Substitutions in a nanobody designed against a Colwellia solute-binding protein

An asparagine in a helix of the target marked the binding site, meeting both the side chains and the backbone of the nanobody's CDR3 loop. The target was a solute-binding protein family 3/N-terminal domain-containing protein from Colwellia, possibly a single domain of it. All structures and binding outcomes were computer predictions, not measurements.

Target sequence: MSKILSGLLFTYLLLFSTVSTAQQVIKVGVGNFPPYFIEKGTQGLFVEIIDEIFKKLPQYKVQYIPMSNNRILHEINYGKSIDVASNVFPSSKVKAYLSEPVFRFRDVAVSKKSAQLIINNISDLQGKSIVAYQGATELLGEQFKNIAKENTKYSEHAHPKDTTQLMLSGEKVIRVGDINVFWYDLNNKYYSDEASIARNNFTVHYLWPFTYSNMAFKDKSLKDAVNKVIKELKQNGSIEKIYASHEMQK

Starting nanobody sequence: EVQLLESGGGLVQPGGSLRLSCAASGFTFSNAGRSWVRQAPGKGPEWVSGIDADDGNTYYADSVKGRFTISRDNSKNTLYLQMNSLRAEDTAVYYCARFLDSGVRGQYDYRGQGTLVTVSS

This is the structural model for those sequences.
């Protein structure tokens, strides 16, 4: 009787060991700005990057919590609804541990190819008909701010997707904003004209460098583990493959 | 040009109330996230309260939750902070800020001189 009980106990302990490998849930705050975060933050380019990171950390299961960019900063600093914030900039000075830069964007100027504009630098925007997102003069540097301030044909629109519509209608000539947001807006149902969604009908004027953002963590050990994976994924080209699959370079 | 003008501060006894206002111009108020931030003497800035652009949801720092109420009047481009049950530790210069949000990247934009709240017996 004692020998059989000892064998059953060891078997139970081995089975318990294998069952006890349950994942820890990590709540990740995400935005809702296509194509980076789509479907309330359950899909998109930045979700794919985060998913690739956590594939290398199988002890964790990610739960995505959609919220505004403003709310993400509040929750990572003072709230308890998230463990990790996505898309955080060093200038936000959050009370959390920042990863290596892992997310990137690029603001561009876009015009119709038929407009035949030649814009090689920011000074070439002087006097042009421009629509931008609200706050562009504060985010795109002093030279742009000064040009926009002196330009009666410059306007900002509160809804980023409306800037695409204003440029496509011809009400504005140049749209300033994120290039991938522009491509997403072209492909969306707002634009049923197949000719207007063809990328070859537009000129992209590259006037600003890439901007980068980070993940922010309440827990330093988790940040260190994620940072190691970010470095590996950059080094082996996995992150660049994700960007390429979304056609961000065209 | 964007302008933010804070007002409504003053000297008040503990347990008292004040209502802060922030008049805004030069941007579409309803589409910007808005926040109150305070800075006590000799301390760094502390976020107090915020209101989301899209859904109007409100958030509060734990230190003020249940005592302070953020609100907005989009027709007047004005943000409010109703402060009740004031304590000495609420003494600070209060700033309003808009959240500049390209959709992709965001940061706070502080432009005003702030309004001083002093809670003292």
């Amino acid at each position: 009787m004692s020998k059989i009980l000892s064998g059953l106990l060891f078997t139970y302990l081995l089975l318990f060991s294998t069952v006890s490998t349950a994942q820890q849930v990590i709540k990740v705050g995400v935005g809702n700005f296509p194509p980076y975060f789509i479907e309330k933050g359950t899909q998109g380019l930045f979700v794919e990057i985060i998913d690739e990171i956590f594939k290398k950390l199988p002890q964790y299961k990610v739960q995505y919590i959609p919220m505004s960019n403003n709310r993400i900063l509040h929750e990572i600093n003072y709230g308890k609804s998230i463990d990790v914030a996505s898309n955080v900039f060093p200038s936000s000075k959050v009370k959390a541990y920042l990863s290596e830069p892992v997310f990137r964007f690029r603001d561009v100027a876009v015009s119709k190819k038929s407009a035949q504009l030649i814009i090689n630098n920011i000074s070439d925007l002087q006097g042009k008909s421009i629509v931008a997102y609200q706050g562009a003069t504060e985010l795109l540097g002093e030279q742009f701010k000064n040009i926009a301030k002196e330009n009666t044909k410059y306007s900002e629109h509160a809804h980023p997707k409306d800037t695409t519509q204003l440029m496509l209608s011809g009400e504005k000539v140049i749209r300033v904003g994120d290039i991938n947001v522009f491509w997403y807006d072209l492909n969306n149902k707002y634009y049923s004209d197949e000719a207007s969604i063809a990328r070859n009908n537009f000129t992209v004027h590259y006037l600003w460098p890439f901007t980068y953002s980070n993940m922010a963590f309440k827990d330093k050990s988790l940040k260190d583990a994620v940072n190691k994976v970010i470095k590996e994924l950059k080094q082996n080209g996995s992150i660049e493959k994700i960007y390429a699959s979304h056609e961000m370079q065209k | 040009e964007v302008q933010l003008l804070e007002s409504g501060g003053g000297l008040v006894q503990p347990g008292g109330s004040l209502r802060l206002s922030c008049a805004a111009s030069g941007f579409t108020f309803s589409n910007a996230g808005r926040s109150w931030v305070r800075q006590a003497p000799g301390k760094g800035p502390e976020w107090v309260s915020g209101i989301d652009a899209d859904d109007g949801n409100t958030y509060y720092a734990d230190s003020v939750k249940g005592r302070f109420t953020i609100s907005r009047d989009n027709s007047k481009n004005t943000l409010y902070l109703q402060m009740n049950s004031l304590r000495a530790e609420d003494t600070a210069v209060y700033y309003c800020a808009r959240f500049l949000d390209s959709g992709v990247r965001g940061q706070y934009d502080y432009r005003g001189q702030g309004t001083l709240v002093t809670v003292s017996s």

Residues were numbered sequentially along each chain, not by an antibody scheme. Each candidate carried one binder substitution, made in the best design so far.

The first candidate carried Phe99→Thr in CDR3, where the phenylalanine had rested against the target's helical residues Asn69, Asn70 and Leu73. With threonine in place, the nanobody was predicted to bind worse, and the starting design was retained. The variant could not be placed reliably on the target. A short, polar side chain probably could not cover the helix as the ring had.

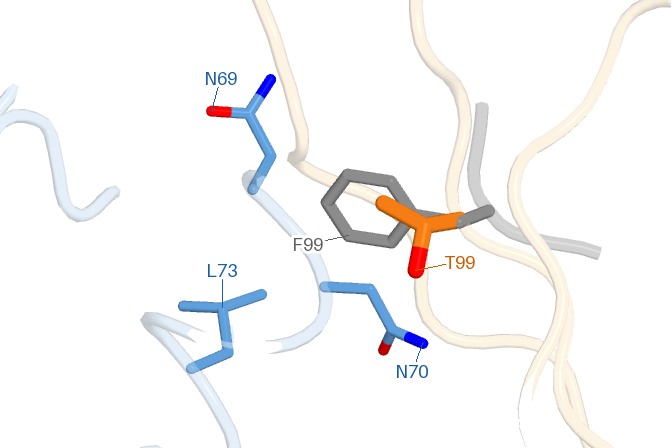
Phe99→Thr is shown with the old side chain in gray, the new one in orange, and target Asn69, Asn70 and Leu73 in blue. Each close-up shows one of several predicted models, with close polar atoms joined by dashes; the text counts only contacts that most of the models share.

Arg34→Tyr replaced a CDR1 arginine that only grazed target Asn70. It was modelled as an affinity-enhancing change and was carried forward. The tyrosine touched Asn70 just as lightly, so the contacts did not explain the gain. A neutral ring may have supported the neighbouring loops better than a flexible, charged chain.

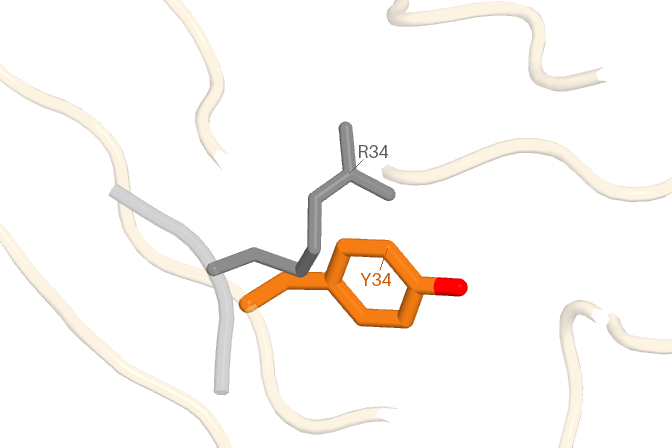
Arg34→Tyr is shown with no target residue near enough to be drawn.

Phe99→Ser again removed the ring lying on target Asn69, Asn70 and Leu73. Binding was expected to fall sharply relative to the best design so far, and Phe99 stayed. No dependable binding arrangement emerged for serine either. The two small hydroxyl side chains together suggested that this position needed a broad, nonpolar surface.

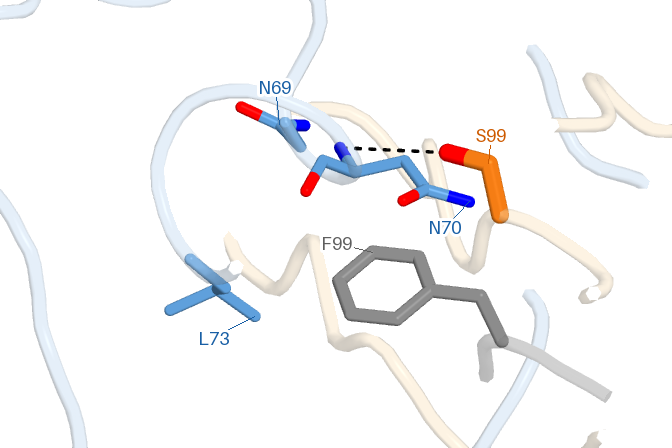
Phe99→Ser is shown with target Asn69, Asn70 and Leu73.

Ser102→Asp altered a CDR3 serine that sat against target Tyr133. Predicted binding was weaker than for the best design so far, and the serine was kept. The aspartate still reached Tyr133 but lay close to target Asp107. Hydrogen bonds from binder Gly103 to target Asn69 and from binder Arg105 to the backbone of target Leu139 were lost. Repulsion between the carboxylates probably disturbed the loop.

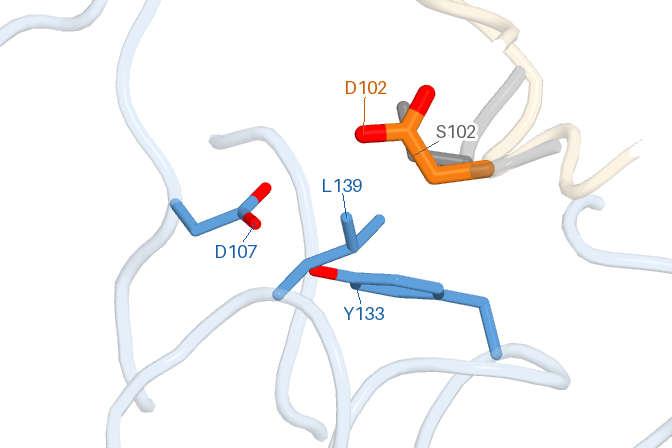
Ser102→Asp is shown with target Asp107, Tyr133 and Leu139.

Gly103→Ala added a methyl group to a CDR3 residue whose backbone hydrogen-bonded to target Asn69. Computed binding was lower, and the candidate was set aside. Alanine preserved that bond and touched target Pro160, while binder Gln107 gained a hydrogen bond to target Ser91 and binder Tyr108 met target Leu73. These additions did not account for the decline. The loop may have required a backbone shape that glycine adopts more easily.

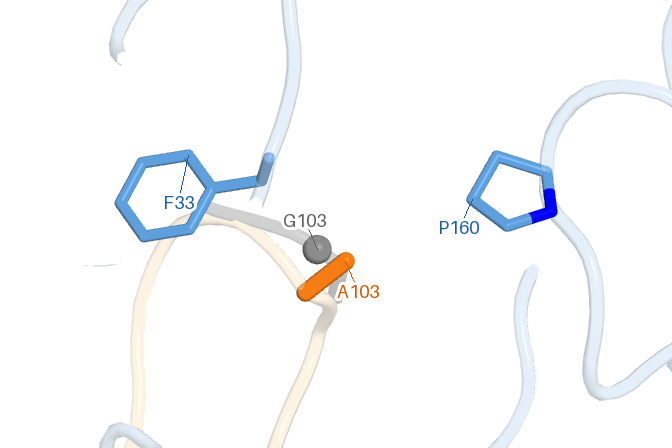
Gly103→Ala is shown with target Phe33 and Pro160.

Ser35→Ala removed the hydroxyl from a CDR1 residue in marginal contact with target Asn70 and His74. The nanobody was predicted to bind about as well as before, and Ser35 remained. Alanine still brushed Asn70. Elsewhere, new contacts such as binder Ala61 against target Tyr78 appeared, while binder Tyr59 and Asp101 lost their hydrogen bonds to target Asn70 and Asn69, respectively. Gains and losses may have roughly cancelled.

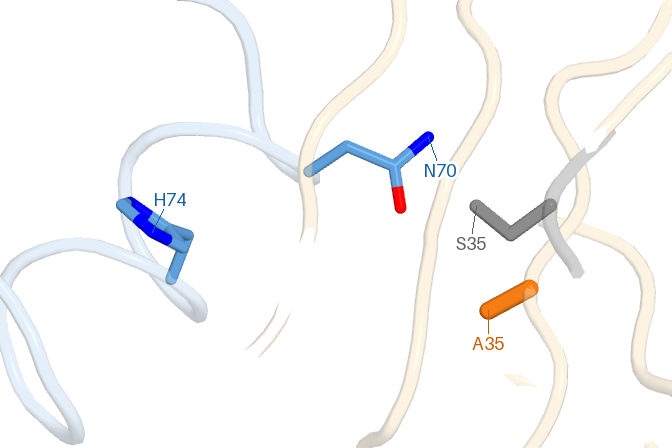
Ser35→Ala is shown with target Asn70 and His74.

Arg105→Glu reversed a charge in CDR3. The arginine had stretched across target Phe89, Phe105, Leu139 and Thr211, hydrogen-bonding to Thr211 and the Leu139 backbone. The substitution was modelled as affinity-reducing and was not adopted. Glutamate retained only the Phe89 contact, probably because it lacked both the reach and the hydrogen-bond donors of arginine.

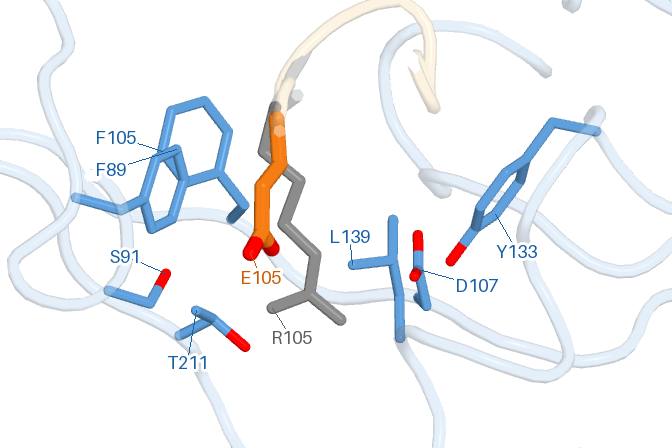
Arg105→Glu is shown with target residues including Phe89, Phe105, Asp107, Leu139 and Thr211.

Gly106→Asp introduced a side chain where CDR3 had only skimmed target Leu73, Phe89 and Ser92. Binding was expected to decrease, so the best design so far was unchanged. The aspartate lay against target Asn69 and hydrogen-bonded to it. However, binder Val104 parted from target Phe33, and binder Tyr59 and Arg105 lost their respective hydrogen bonds to target Asn70 and Thr211. A charge in these partly nonpolar surroundings may have cost more than the new bond returned.

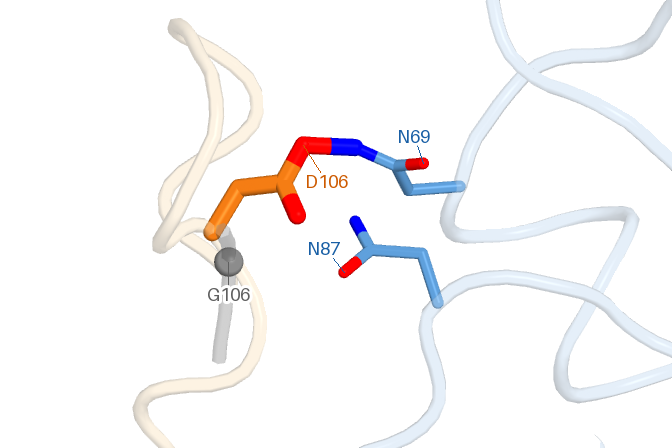
Gly106→Asp is shown with target Asn69 and Asn87.

Arg98→Lys conserved the positive charge at the base of CDR3, where the arginine just reached target Gln134. With lysine in place, predicted binding was weaker, and Arg98 was retained. Lysine made no persistent target contact, and binder Trp47, Asp52 and Tyr59 lost interactions with target Tyr78, Ser68 and Asn70, respectively. These indirect effects suggested that the arginine helped to hold the binding surface in shape.

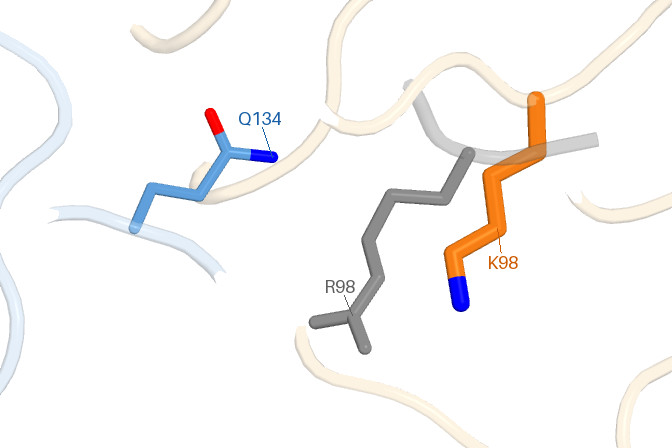
Arg98→Lys is shown with target Gln134.

Gly106→Tyr placed an aromatic ring at the glycine that lightly touched target Leu73, Phe89 and Ser92. Computed binding was higher, and this candidate, which also held Tyr34, became the best design so far. The tyrosine nestled against target Asn69, Leu73 and Phe89 and hydrogen-bonded to the backbone of target Asn87. Binder Val104 gave up contact with target Asp178, as did binder Arg105 with target Phe89. Given the aspartate result, the benefit probably came from filling the space with a large, uncharged group.

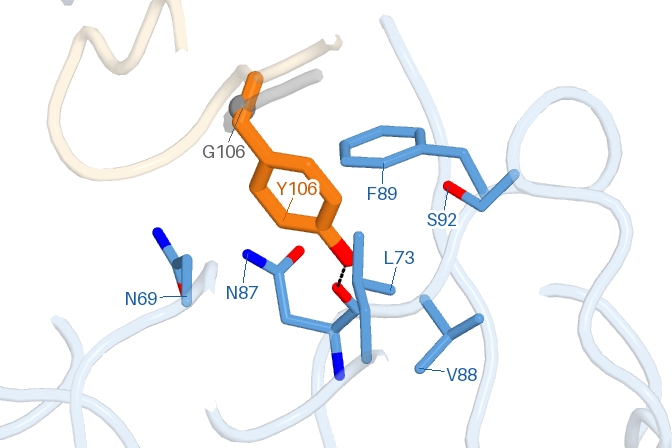
Gly106→Tyr is shown with target Asn69, Leu73, Asn87, Val88, Phe89 and Ser92.

Asp101→Tyr replaced a CDR3 aspartate that leaned on target Asn69 and hydrogen-bonded to it. The nanobody was predicted to bind far worse, and Asp101 stayed. The tyrosine made only glancing contact with target Asn69, Gln134 and Ala158, and the nanobody shifted on the target. Binder Trp47 moved from target Tyr78 to Asn70 and Arg71, and binder Asp52 lost its hydrogen bond to target Ser68. The bulky ring apparently could not stand in for a compact polar anchor.

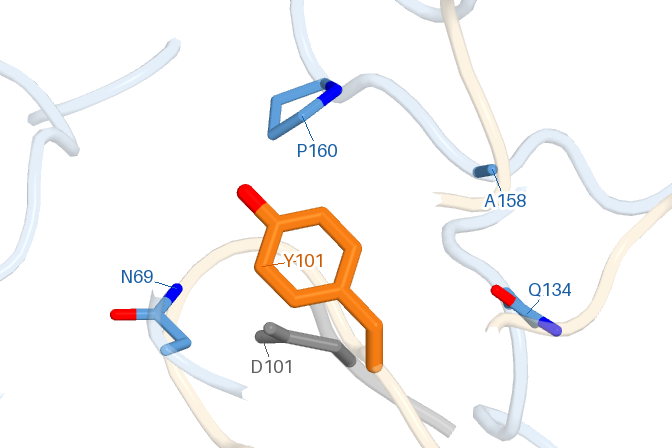
Asp101→Tyr is shown with target Asn69, Gln134, Ala158 and Pro160.

Asn57→Asp changed a CDR2 residue that had no lasting contact with the target. It was modelled as affinity-enhancing and was kept alongside Tyr34 and Tyr106. The aspartate had no stable partner on the target either, so direct contacts left the gain unexplained. Longer-range electrostatics or an effect on loop shape remained possible.

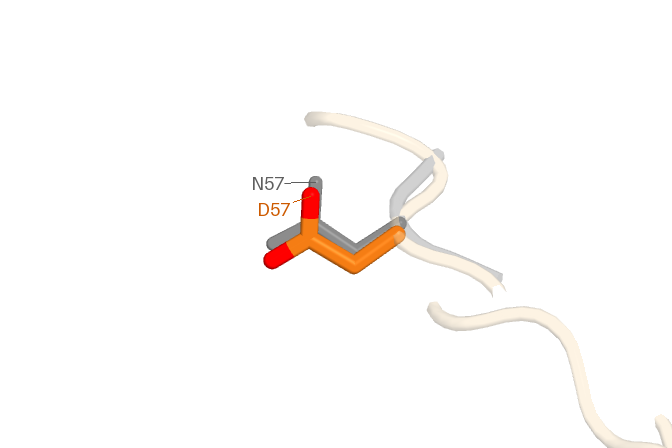
Asn57→Asp is shown with no target residue close enough to appear.

Ala32→Phe enlarged a CDR1 residue that scarcely reached target Gln134. Binding was expected to increase relative to the best design so far, and the substitution was carried forward. The ring settled against Gln134, and binder Leu100 gained contact with target Leu139, although binder Arg105 lost its hydrogen bond to that residue's backbone. Fuller coverage of the glutamine was the likely benefit.

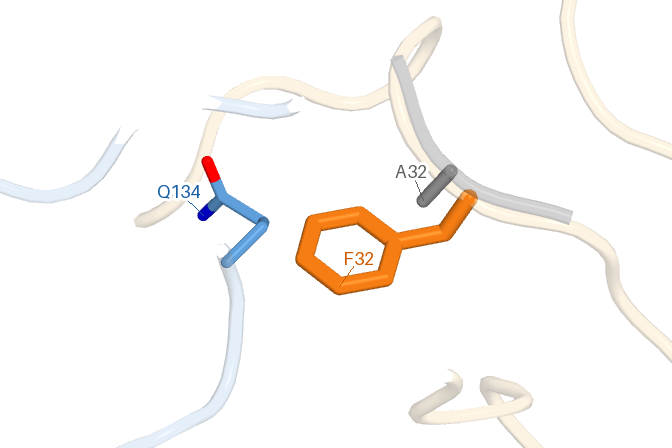
Ala32→Phe is shown with target Gln134.

Ile51→His exchanged a CDR2 isoleucine in faint contact with target Asn70 for a polar ring. Predicted binding was about the same, and Ile51 was retained. Histidine met Asn70 no more closely, which suggested that neither side chain contributed much directly.

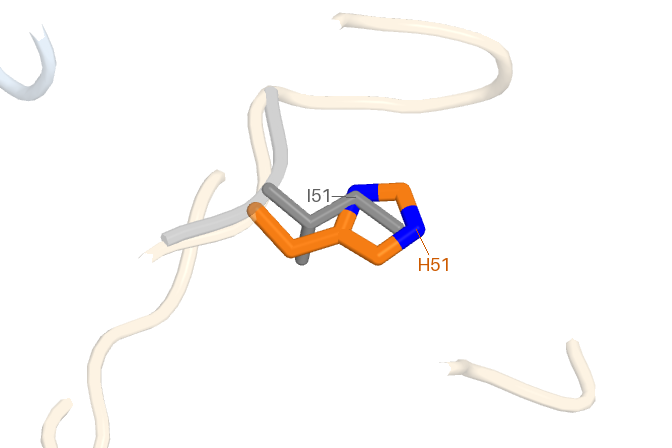
Ile51→His is shown with no target residue within drawing distance.

The best design overall combined Ala32→Phe, Arg34→Tyr, Asn57→Asp and Gly106→Tyr. It was predicted to bind far better than the starting nanobody, and its interface was modelled with confidence.

Final nanobody sequence: EVQLLESGGGLVQPGGSLRLSCAASGFTFSNFGYSWVRQAPGKGPEWVSGIDADDGDTYYADSVKGRFTISRDNSKNTLYLQMNSLRAEDTAVYYCARFLDSGVRYQYDYRGQGTLVTVSS

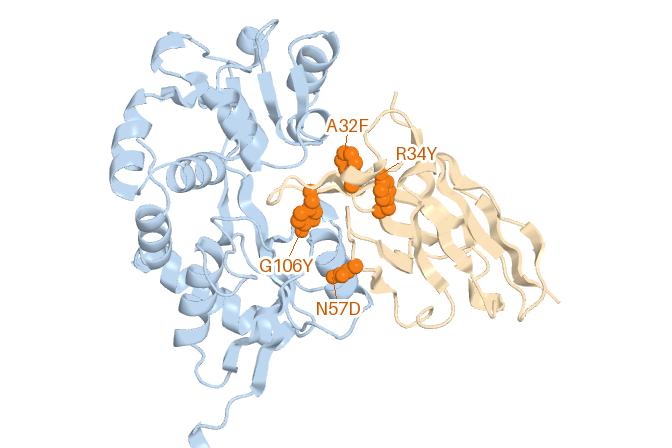
The whole final complex is shown with the target in pale blue, the binder in pale orange, and the side chains that differ from the start as orange spheres.

Overall, the predictions favored an interface carried by CDR3. Against the target helix bearing Asn69, Asn70 and Leu73, they favored an aromatic ring at binder position 99, a compact hydrogen-bonding aspartate at 101 and a tyrosine at 106 that also reached target Phe89. They preferred a small, neutral serine at 102, glycine at 103 and a long, positive arginine at 105, which in the final model formed a salt bridge with target Asp107. Binder Val104 lay among target Phe33, Tyr36 and Phe105, and binder Trp47 and Tyr59 covered the helix around target His74, although these positions were not varied.

Around this core, the predictions favored binder Phe32 against target Gln134, along with binder Tyr34, Asp57 and Arg98, whose benefits appeared to be indirect. They were indifferent to alanine at 35 and histidine at 51. They disfavored small polar residues at 99, a bulky ring at 101, acidic side chains at 102, 105 or 106, and even the modest changes to alanine at 103 and lysine at 98.